A binder for the MHD2 domain of human BAI1-associated protein 3 has to cover a largely hydrophobic, helical surface, rich in leucine but interrupted by polar and positively charged side chains. The chemical problem is to bury the nonpolar groups without stranding the polar ones away from water or a partner.

Target sequence: DEAVAPLMKYLDEKLALLNASLVKGNLSRVLEALWELLLQAILQALGANRDVSADFYSRFHFTLEALVSFFHAEGQGLPLESLRDGSYKRLKEELRLHKCSTRECIEQF

Starting binder sequence: SKKEAEAQKEAAMIAIEGVEAGLSEEEALEDFREYLREEGLDDPEEIARVERAFREFFELFRHLKEYISGGLLNN

In silico complex, binder last:
């Protein structure tokens, strides 16, 4: 919830500065690279952090969609089909499987 | 120029590699400067612009990685 807002503000400020200094057309390639880095860092962090709560997994869905909206930038950024392909699908599946597995464990007791 | 445009794209890639390897900004910048020398970019203003972009990319990528590891997943 509150955790993603400072990141998005920071990214907005930095991407605006970079856009002003980049050669025309390079912004989308930077956004693509940044998006992949973000998704891989999240996947890596989830894999390494076994103490992440089920509540986090539920809330993270909203965080992820906020990031998608940010990088889409009302059509001025990356296309939604690009953002929701590849590593995004893997991340969504990991979130779904972890949430389902946690609930099943709890219900067994 | 075309060289500058390609250097900007490569700056992002070299910055990512540097952050992932745990390099300091100056260590990663030296890797980028080696790329610039190999490409033969001679215009001081173009060089200054792409090195500035490199530093901004490096700072951005480092902050993103630190934020995810230390802040986002921990609340």
């Amino acid at each position: 919830d509150e955790a993603v807002a400072p990141l998005m503000k920071y990214l907005d400020e930095k991407l605006a500065l970079l856009n002003a200094s980049l050669v025309k057309g390079n912004l989308s390639r930077v956004l693509e690279a940044l998006w992949e880095l973000l998704l891989q860092a999240i996947l890596q962090a989830l894999g390494a952090n076994r103490d992440v709560s089920a509540d986090f997994y539920s809330r993270f869905h909203f965080t992820l969609e906020a990031l998608v909206s940010f990088f889409h930038a009302e059509g001025q950024g990356l296309p939604l089909e690009s953002l929701r392909d590849g590593s995004y699908k893997r991340l969504k599946e990991e979130l779904r499987l972890h949430k389902c597995s946690t609930r099943e464990c709890i219900e067994q007791f | 120029s075309k060289k500058e445009a390609e250097a900007q794209k490569e700056a992002a890639m070299i910055a990512i590699e540097g952050v992932e390897a745990g390099l300091s900004e100056e260590e990663a910048l030296e890797d980028f400067r080696e790329y610039l020398r190999e490409e033969g970019l001679d215009d001081p203003e173009e060089i200054a612009r792409v090195e500035r972009a490199f530093r901004e990319f490096f700072e951005l990528f480092r902050h993103l990685k630190e934020y995810i590891s230390g802040g986002l997943l921990n609340n």

Every structure and binding effect described here was computed, and none was measured.

## Design 1: L60W

Binder Leu60, in helix 3, became tryptophan. Its original contacts were unknown because the starting design, the first running best, could not be placed reliably on the target. The variant probably ranked worse. Its placement was also uncertain, leaving no structural explanation.

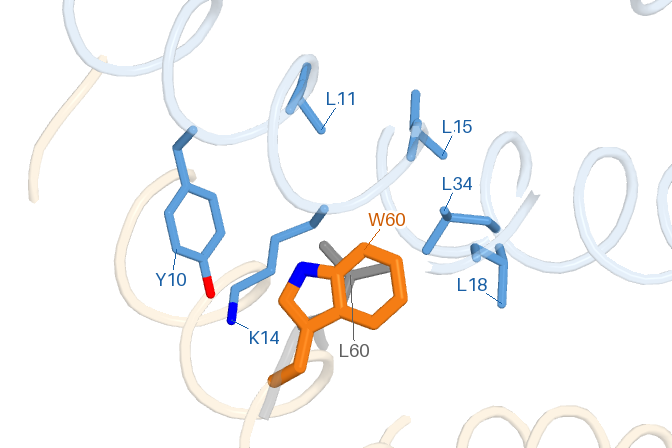
L60W with target Tyr10, Leu11 and Lys14, showing the old side chain in gray, the new one in orange and target residues in blue. These views use one predicted model apiece and draw its polar contacts as dashes; a bond that most other predictions lack is treated as absent in the text.

## Design 2: Q8T

Threonine replaced Gln8 in binder helix 1, whose partners were likewise undefined. The ranking hardly moved, and the start remained the running best. Thr8 only grazed target Ser21, apparently too little to matter.

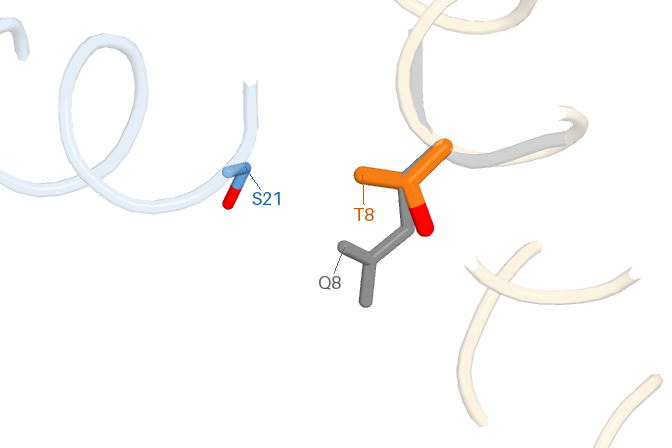
Q8T near target Ser21, with the old binder superimposed on the new pose.

## Design 3: Y67L

Binder Tyr67, in helix 3 and without reliable contacts, was changed to leucine. The calculation disfavored the mutation. No dependable binding mode emerged to show why.

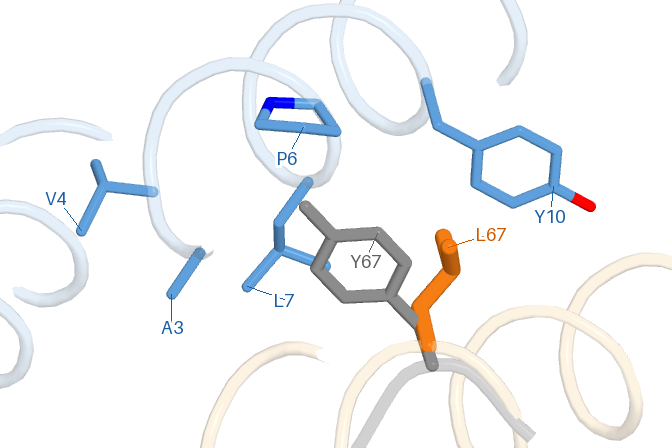
Y67L with target Ala3, Val4, Pro6, Leu7 and Tyr10.

## Design 4: L73Y

Leu73, in the binder's terminal loop and also without assigned partners, became tyrosine. This was a poorer predicted binder than the start. The complex remained too uncertain to explain the result.

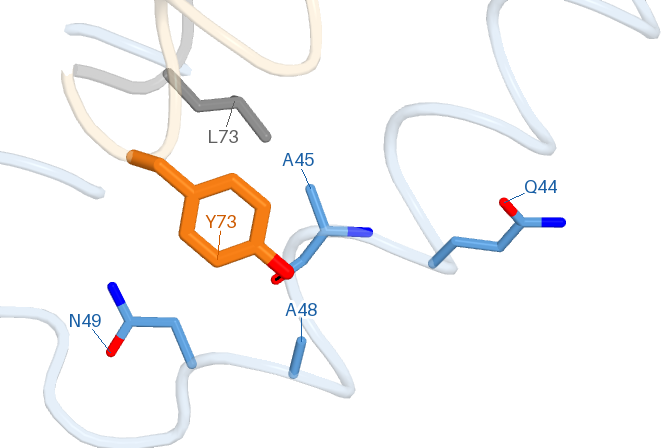
L73Y with target Gln44, Ala45, Ala48 and Asn49, the old binder overlaid on the new pose.

## Design 5: A12V

Valine replaced Ala12 in binder helix 1, another residue with unresolved contacts. The predicted effect was positive, and this design became the running best. Val12 lay lightly against target Arg29, Val30 and Ala33. Its extra methyl groups may have helped seat the helix, although such light contact explains the gain only partly.

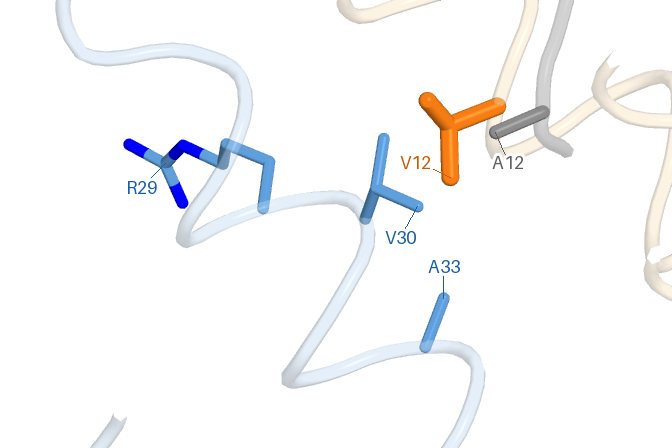
A12V with target Arg29, Val30 and Ala33.

## Design 6: E59M

With A12V in place, binder Glu59, which brushed target Tyr10 from helix 3, became methionine. The design ranked about the same and was not kept. Met59 made equally little contact with Tyr10, suggesting a peripheral position indifferent to charge, though contacts shifted elsewhere.

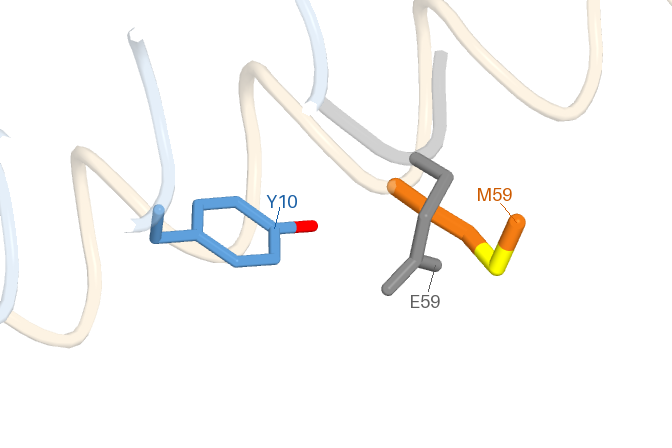
E59M beside target Tyr10.

## Design 7: A5L

Binder Ala5, in helix 1, rested on target Val23 and hydrogen-bonded through its backbone to target Asn26. Changing it to leucine gave a slightly poorer predicted binder. Leu5 still met Val23, but the hydrogen bond was gone, perhaps because the larger side chain displaced the helix.

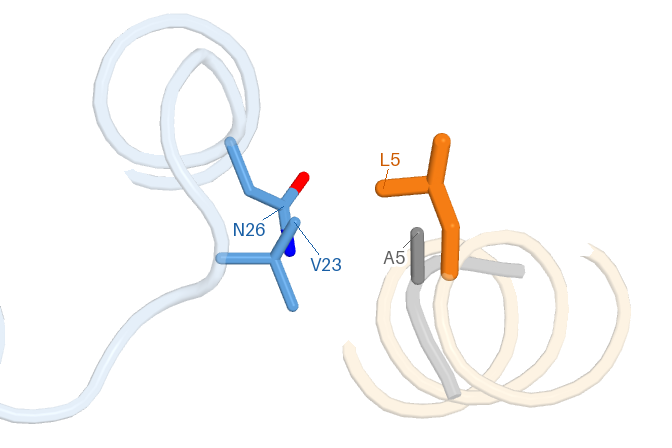
A5L with target Val23 and Asn26.

## Design 8: A5S

The same binder alanine, against target Val23 and Asn26, was changed to serine. This design ranked far better, making A5S+A12V the running best. Ser5 preserved the Val23 contact and the backbone hydrogen bond while adding a side-chain hydrogen bond to Asn26, and binder Lys9 also settled against that asparagine. A hydroxyl probably suited this spot because it could pair with the amide while adding little bulk.

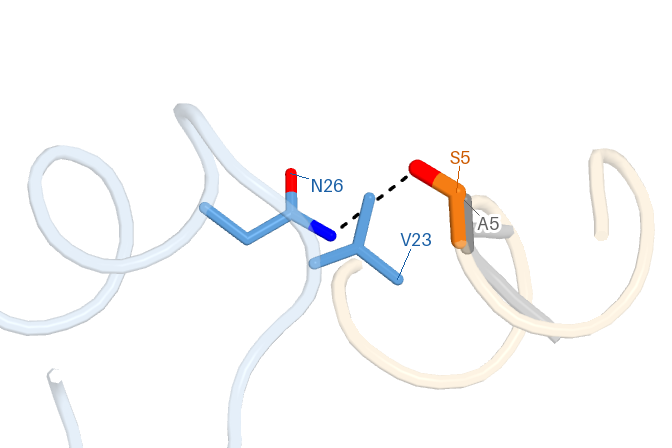
A5S with target Val23 and Asn26.

## Design 9: V12M

Binder Val12, now packed against target Val30, became methionine. The mutation was expected to reduce affinity sharply. Met12 reached target Arg29 as well as Val30, but binder Ser5 lost its backbone bond to target Asn26, and binder Ile16 and Phe61 left target Ala33. The long side chain seems to have wedged apart surfaces between which valine fitted.

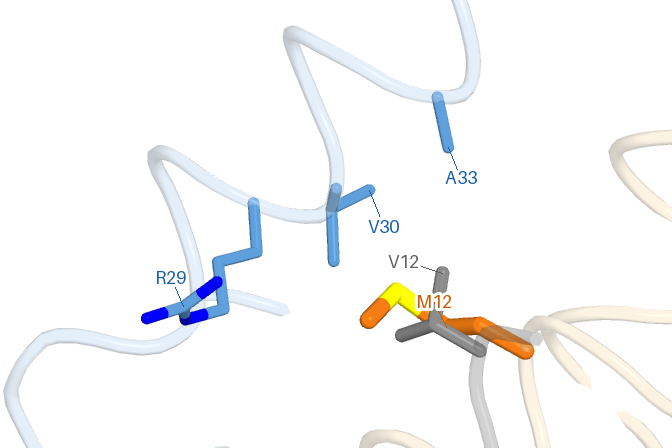
V12M with target Arg29, Val30 and Ala33.

## Design 10: K9Y

Tyrosine replaced Lys9 in binder helix 1, which lay against target Asn26 and Arg29, close to the arginine's like charge. The predicted effect was strongly negative. Tyr9 kept the Arg29 contact but not the one with Asn26, and binder Ser5 lost both its side-chain bond to Asn26 and its packing against target Val23. That disruption probably outweighed the relief of repulsion and a new salt bridge from binder Glu6 to Arg29.

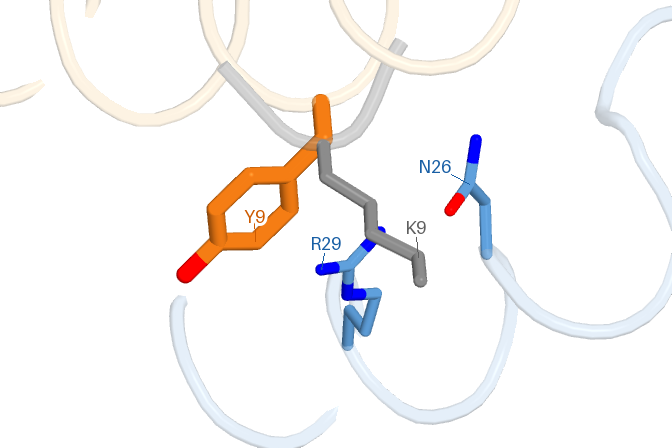
K9Y with target Asn26 and Arg29.

## Design 11: S5H

Binder Ser5, which touched target Val23 and hydrogen-bonded to target Asn26, became histidine. The calculation heavily disfavored it. His5 retained the Val23 contact but no hydrogen bond to Asn26, and binder Lys9 also lost that neighbor. Taken with leucine, this suggested that the position needed a small residue, and that polarity alone was insufficient.

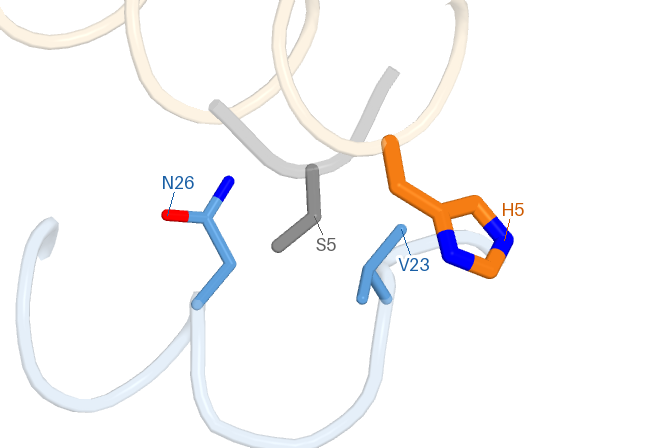
S5H with target Val23 and Asn26.

## Design 12: H63V

His63, in binder helix 3, leaned on target Tyr10 and was changed to valine. The predicted effect was neutral, so histidine stayed. Val63 met the same tyrosine, implying that this contact did not require a ring.

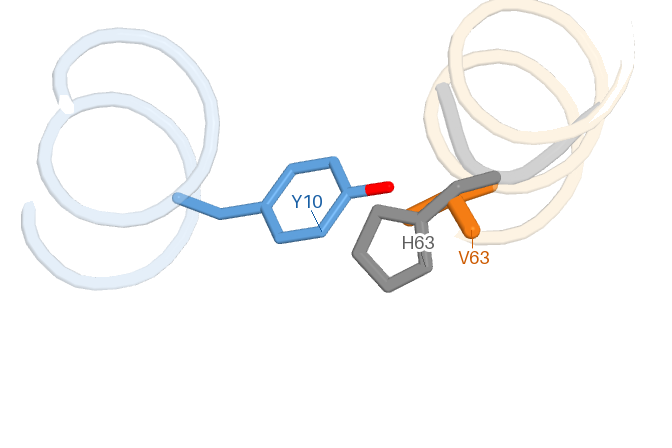
H63V beside target Tyr10.

## Design 13: L73I

Isoleucine replaced binder Leu73, which sat among target Ile42, Ala45, Leu46, Phe56 and Phe60. The design ranked level with the running best and was not adopted. Ile73 lost Ile42 and Phe60 but held the others, so this hydrophobic patch appeared to accept either branching pattern.

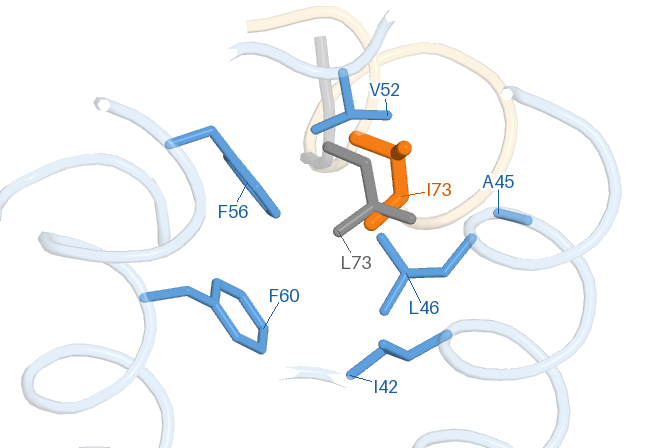
L73I with target Ile42, Ala45, Leu46, Phe56 and Phe60.

## Design 14: A53L

Binder Ala53, in helix 3 and just within reach of target Leu22, became leucine. Predicted affinity was essentially unchanged, and alanine was retained. Leu53 pressed against target Ser21 and Leu22, but losses elsewhere, including binder Leu72 leaving target Ala3 and Val4, may have cancelled any benefit.

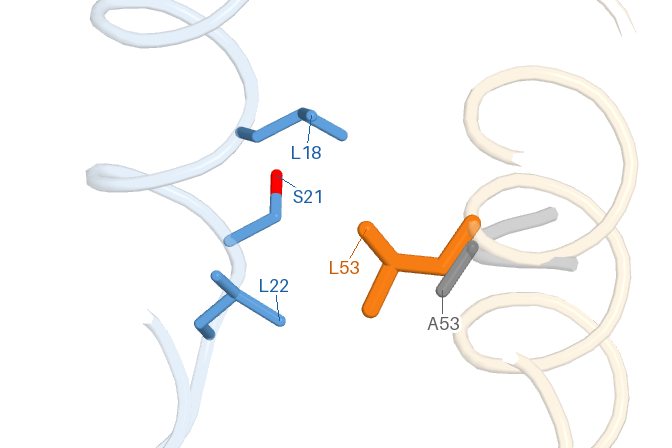
A53L with target Leu18, Ser21 and Leu22.

## Design 15: H63K

Binder His63, the neighbor of target Tyr10, was this time changed to lysine. The calculation showed no real preference, and the running best stood. Lys63 also lay against Tyr10, presumably through its methylene groups, reinforcing the impression of a tolerant position.

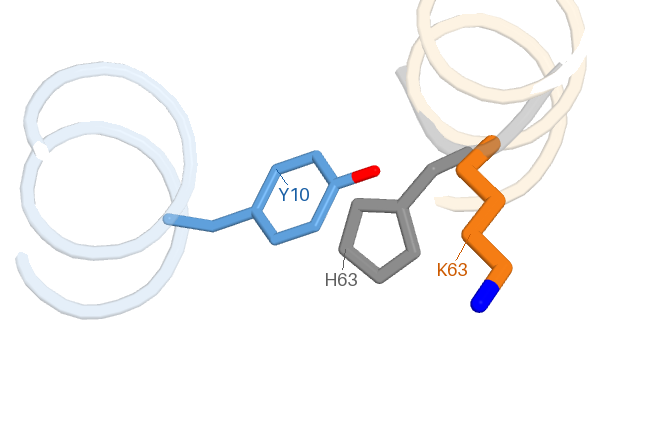
H63K beside target Tyr10.

## Design 16: L64A

Leu64, in binder helix 3, contacted target Leu7, Leu34, Leu37 and Leu38, and was shortened to alanine. The result was a far better predicted binder, and A5S+A12V+L64A became the running best. Ala64 only skimmed Leu7, Leu34 and Leu38, while binder Glu20 and Lys65 gained contact with Leu37 and binder Leu60 traded target Leu34 for Leu11. The leucine may have overfilled this space, so that trimming it let the surrounding surfaces close together. A well-surrounded side chain is not necessarily a well-fitting one.

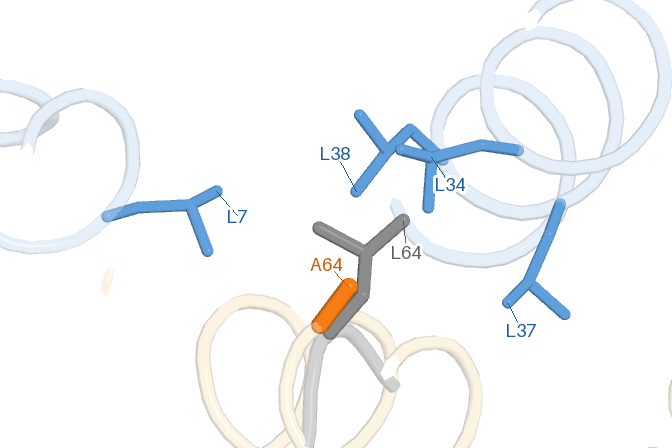
L64A with target Leu7, Leu34, Leu37 and Leu38.

## Design 17: Y67F

Binder Tyr67 now covered target Pro6 and Leu7 and hydrogen-bonded to the backbone of target Ala3. With phenylalanine in its place the design ranked much the same, and the mutation was not carried forward. Phe67 lost the hydrogen bond but kept the packing and reached target Val4, suggesting that the hydroxyl was dispensable.

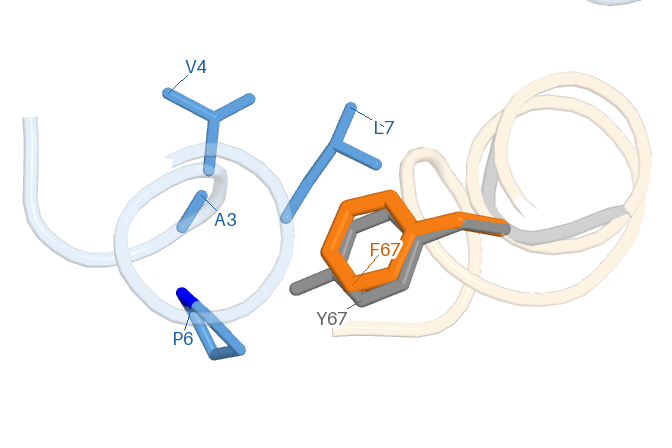
Y67F with target Ala3, Val4, Pro6 and Leu7.

## Design 18: Y67I

Isoleucine replaced the same binder tyrosine beside target Ala3, Pro6 and Leu7. This design ranked worse. Ile67 touched target Pro6, Leu7 and Tyr10, but binder Leu60 lost target Leu11 and Lys14, and binder Ile68 exchanged target Ala41 for Leu7. Since phenylalanine was tolerated and leucine had been disfavored in the starting design, the flat aromatic ring probably mattered more than hydrophobicity alone.

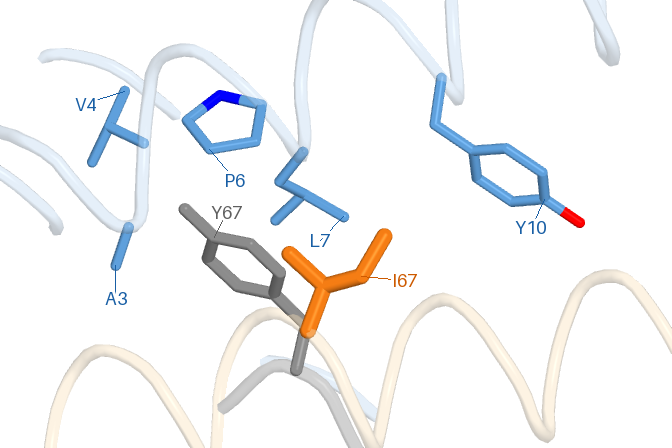
Y67I with target Ala3, Val4, Pro6, Leu7 and Tyr10.

## The overall best design

The best design was A5S+A12V+L64A, from design 16. It ranked far better than the start, and its interface was predicted with confidence.

Final binder sequence: SKKESEAQKEAVMIAIEGVEAGLSEEEALEDFREYLREEGLDDPEEIARVERAFREFFELFRHAKEYISGGLLNN

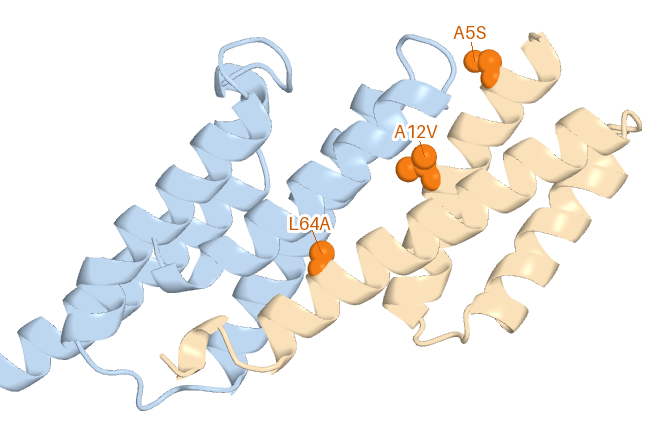
The whole final complex, with the target in pale blue, the binder in pale orange and the side chains changed by A5S+A12V+L64A as orange spheres.

## What this target wants

In binder helix 1, the predictions favored serine at position 5, small enough to fit beside target Val23 and able to hydrogen-bond to target Asn26. Binder Gln8 also bonded to that asparagine, and Lys9 lay against it despite the nearby positive charge. At binder position 12, over target Val30, valine was preferred to both the smaller alanine and the longer methionine.

Helix 3 and the terminal loop supplied most of the modelled hydrophobic contact. Binder Phe57, Leu60, Phe61 and Ile68 covered the leucine-rich face, though their individual contributions were not established. The calculation favored alanine over leucine at binder position 64 and an aromatic ring at 67, and it accepted leucine or isoleucine at 73. Binder positions 53, 59 and 63 tolerated the substitutions tried, without gain.

The predictions argued against bulk at binder positions 5, 12 and 64, tyrosine at 9, and branched aliphatic residues at 67. Tyrosine at 73 and probably tryptophan at 60 were also disfavored, though without reliable structures. Overall, they favored side chains sized to their space and intact hydrogen bonding around target Asn26 over added hydrophobic surface.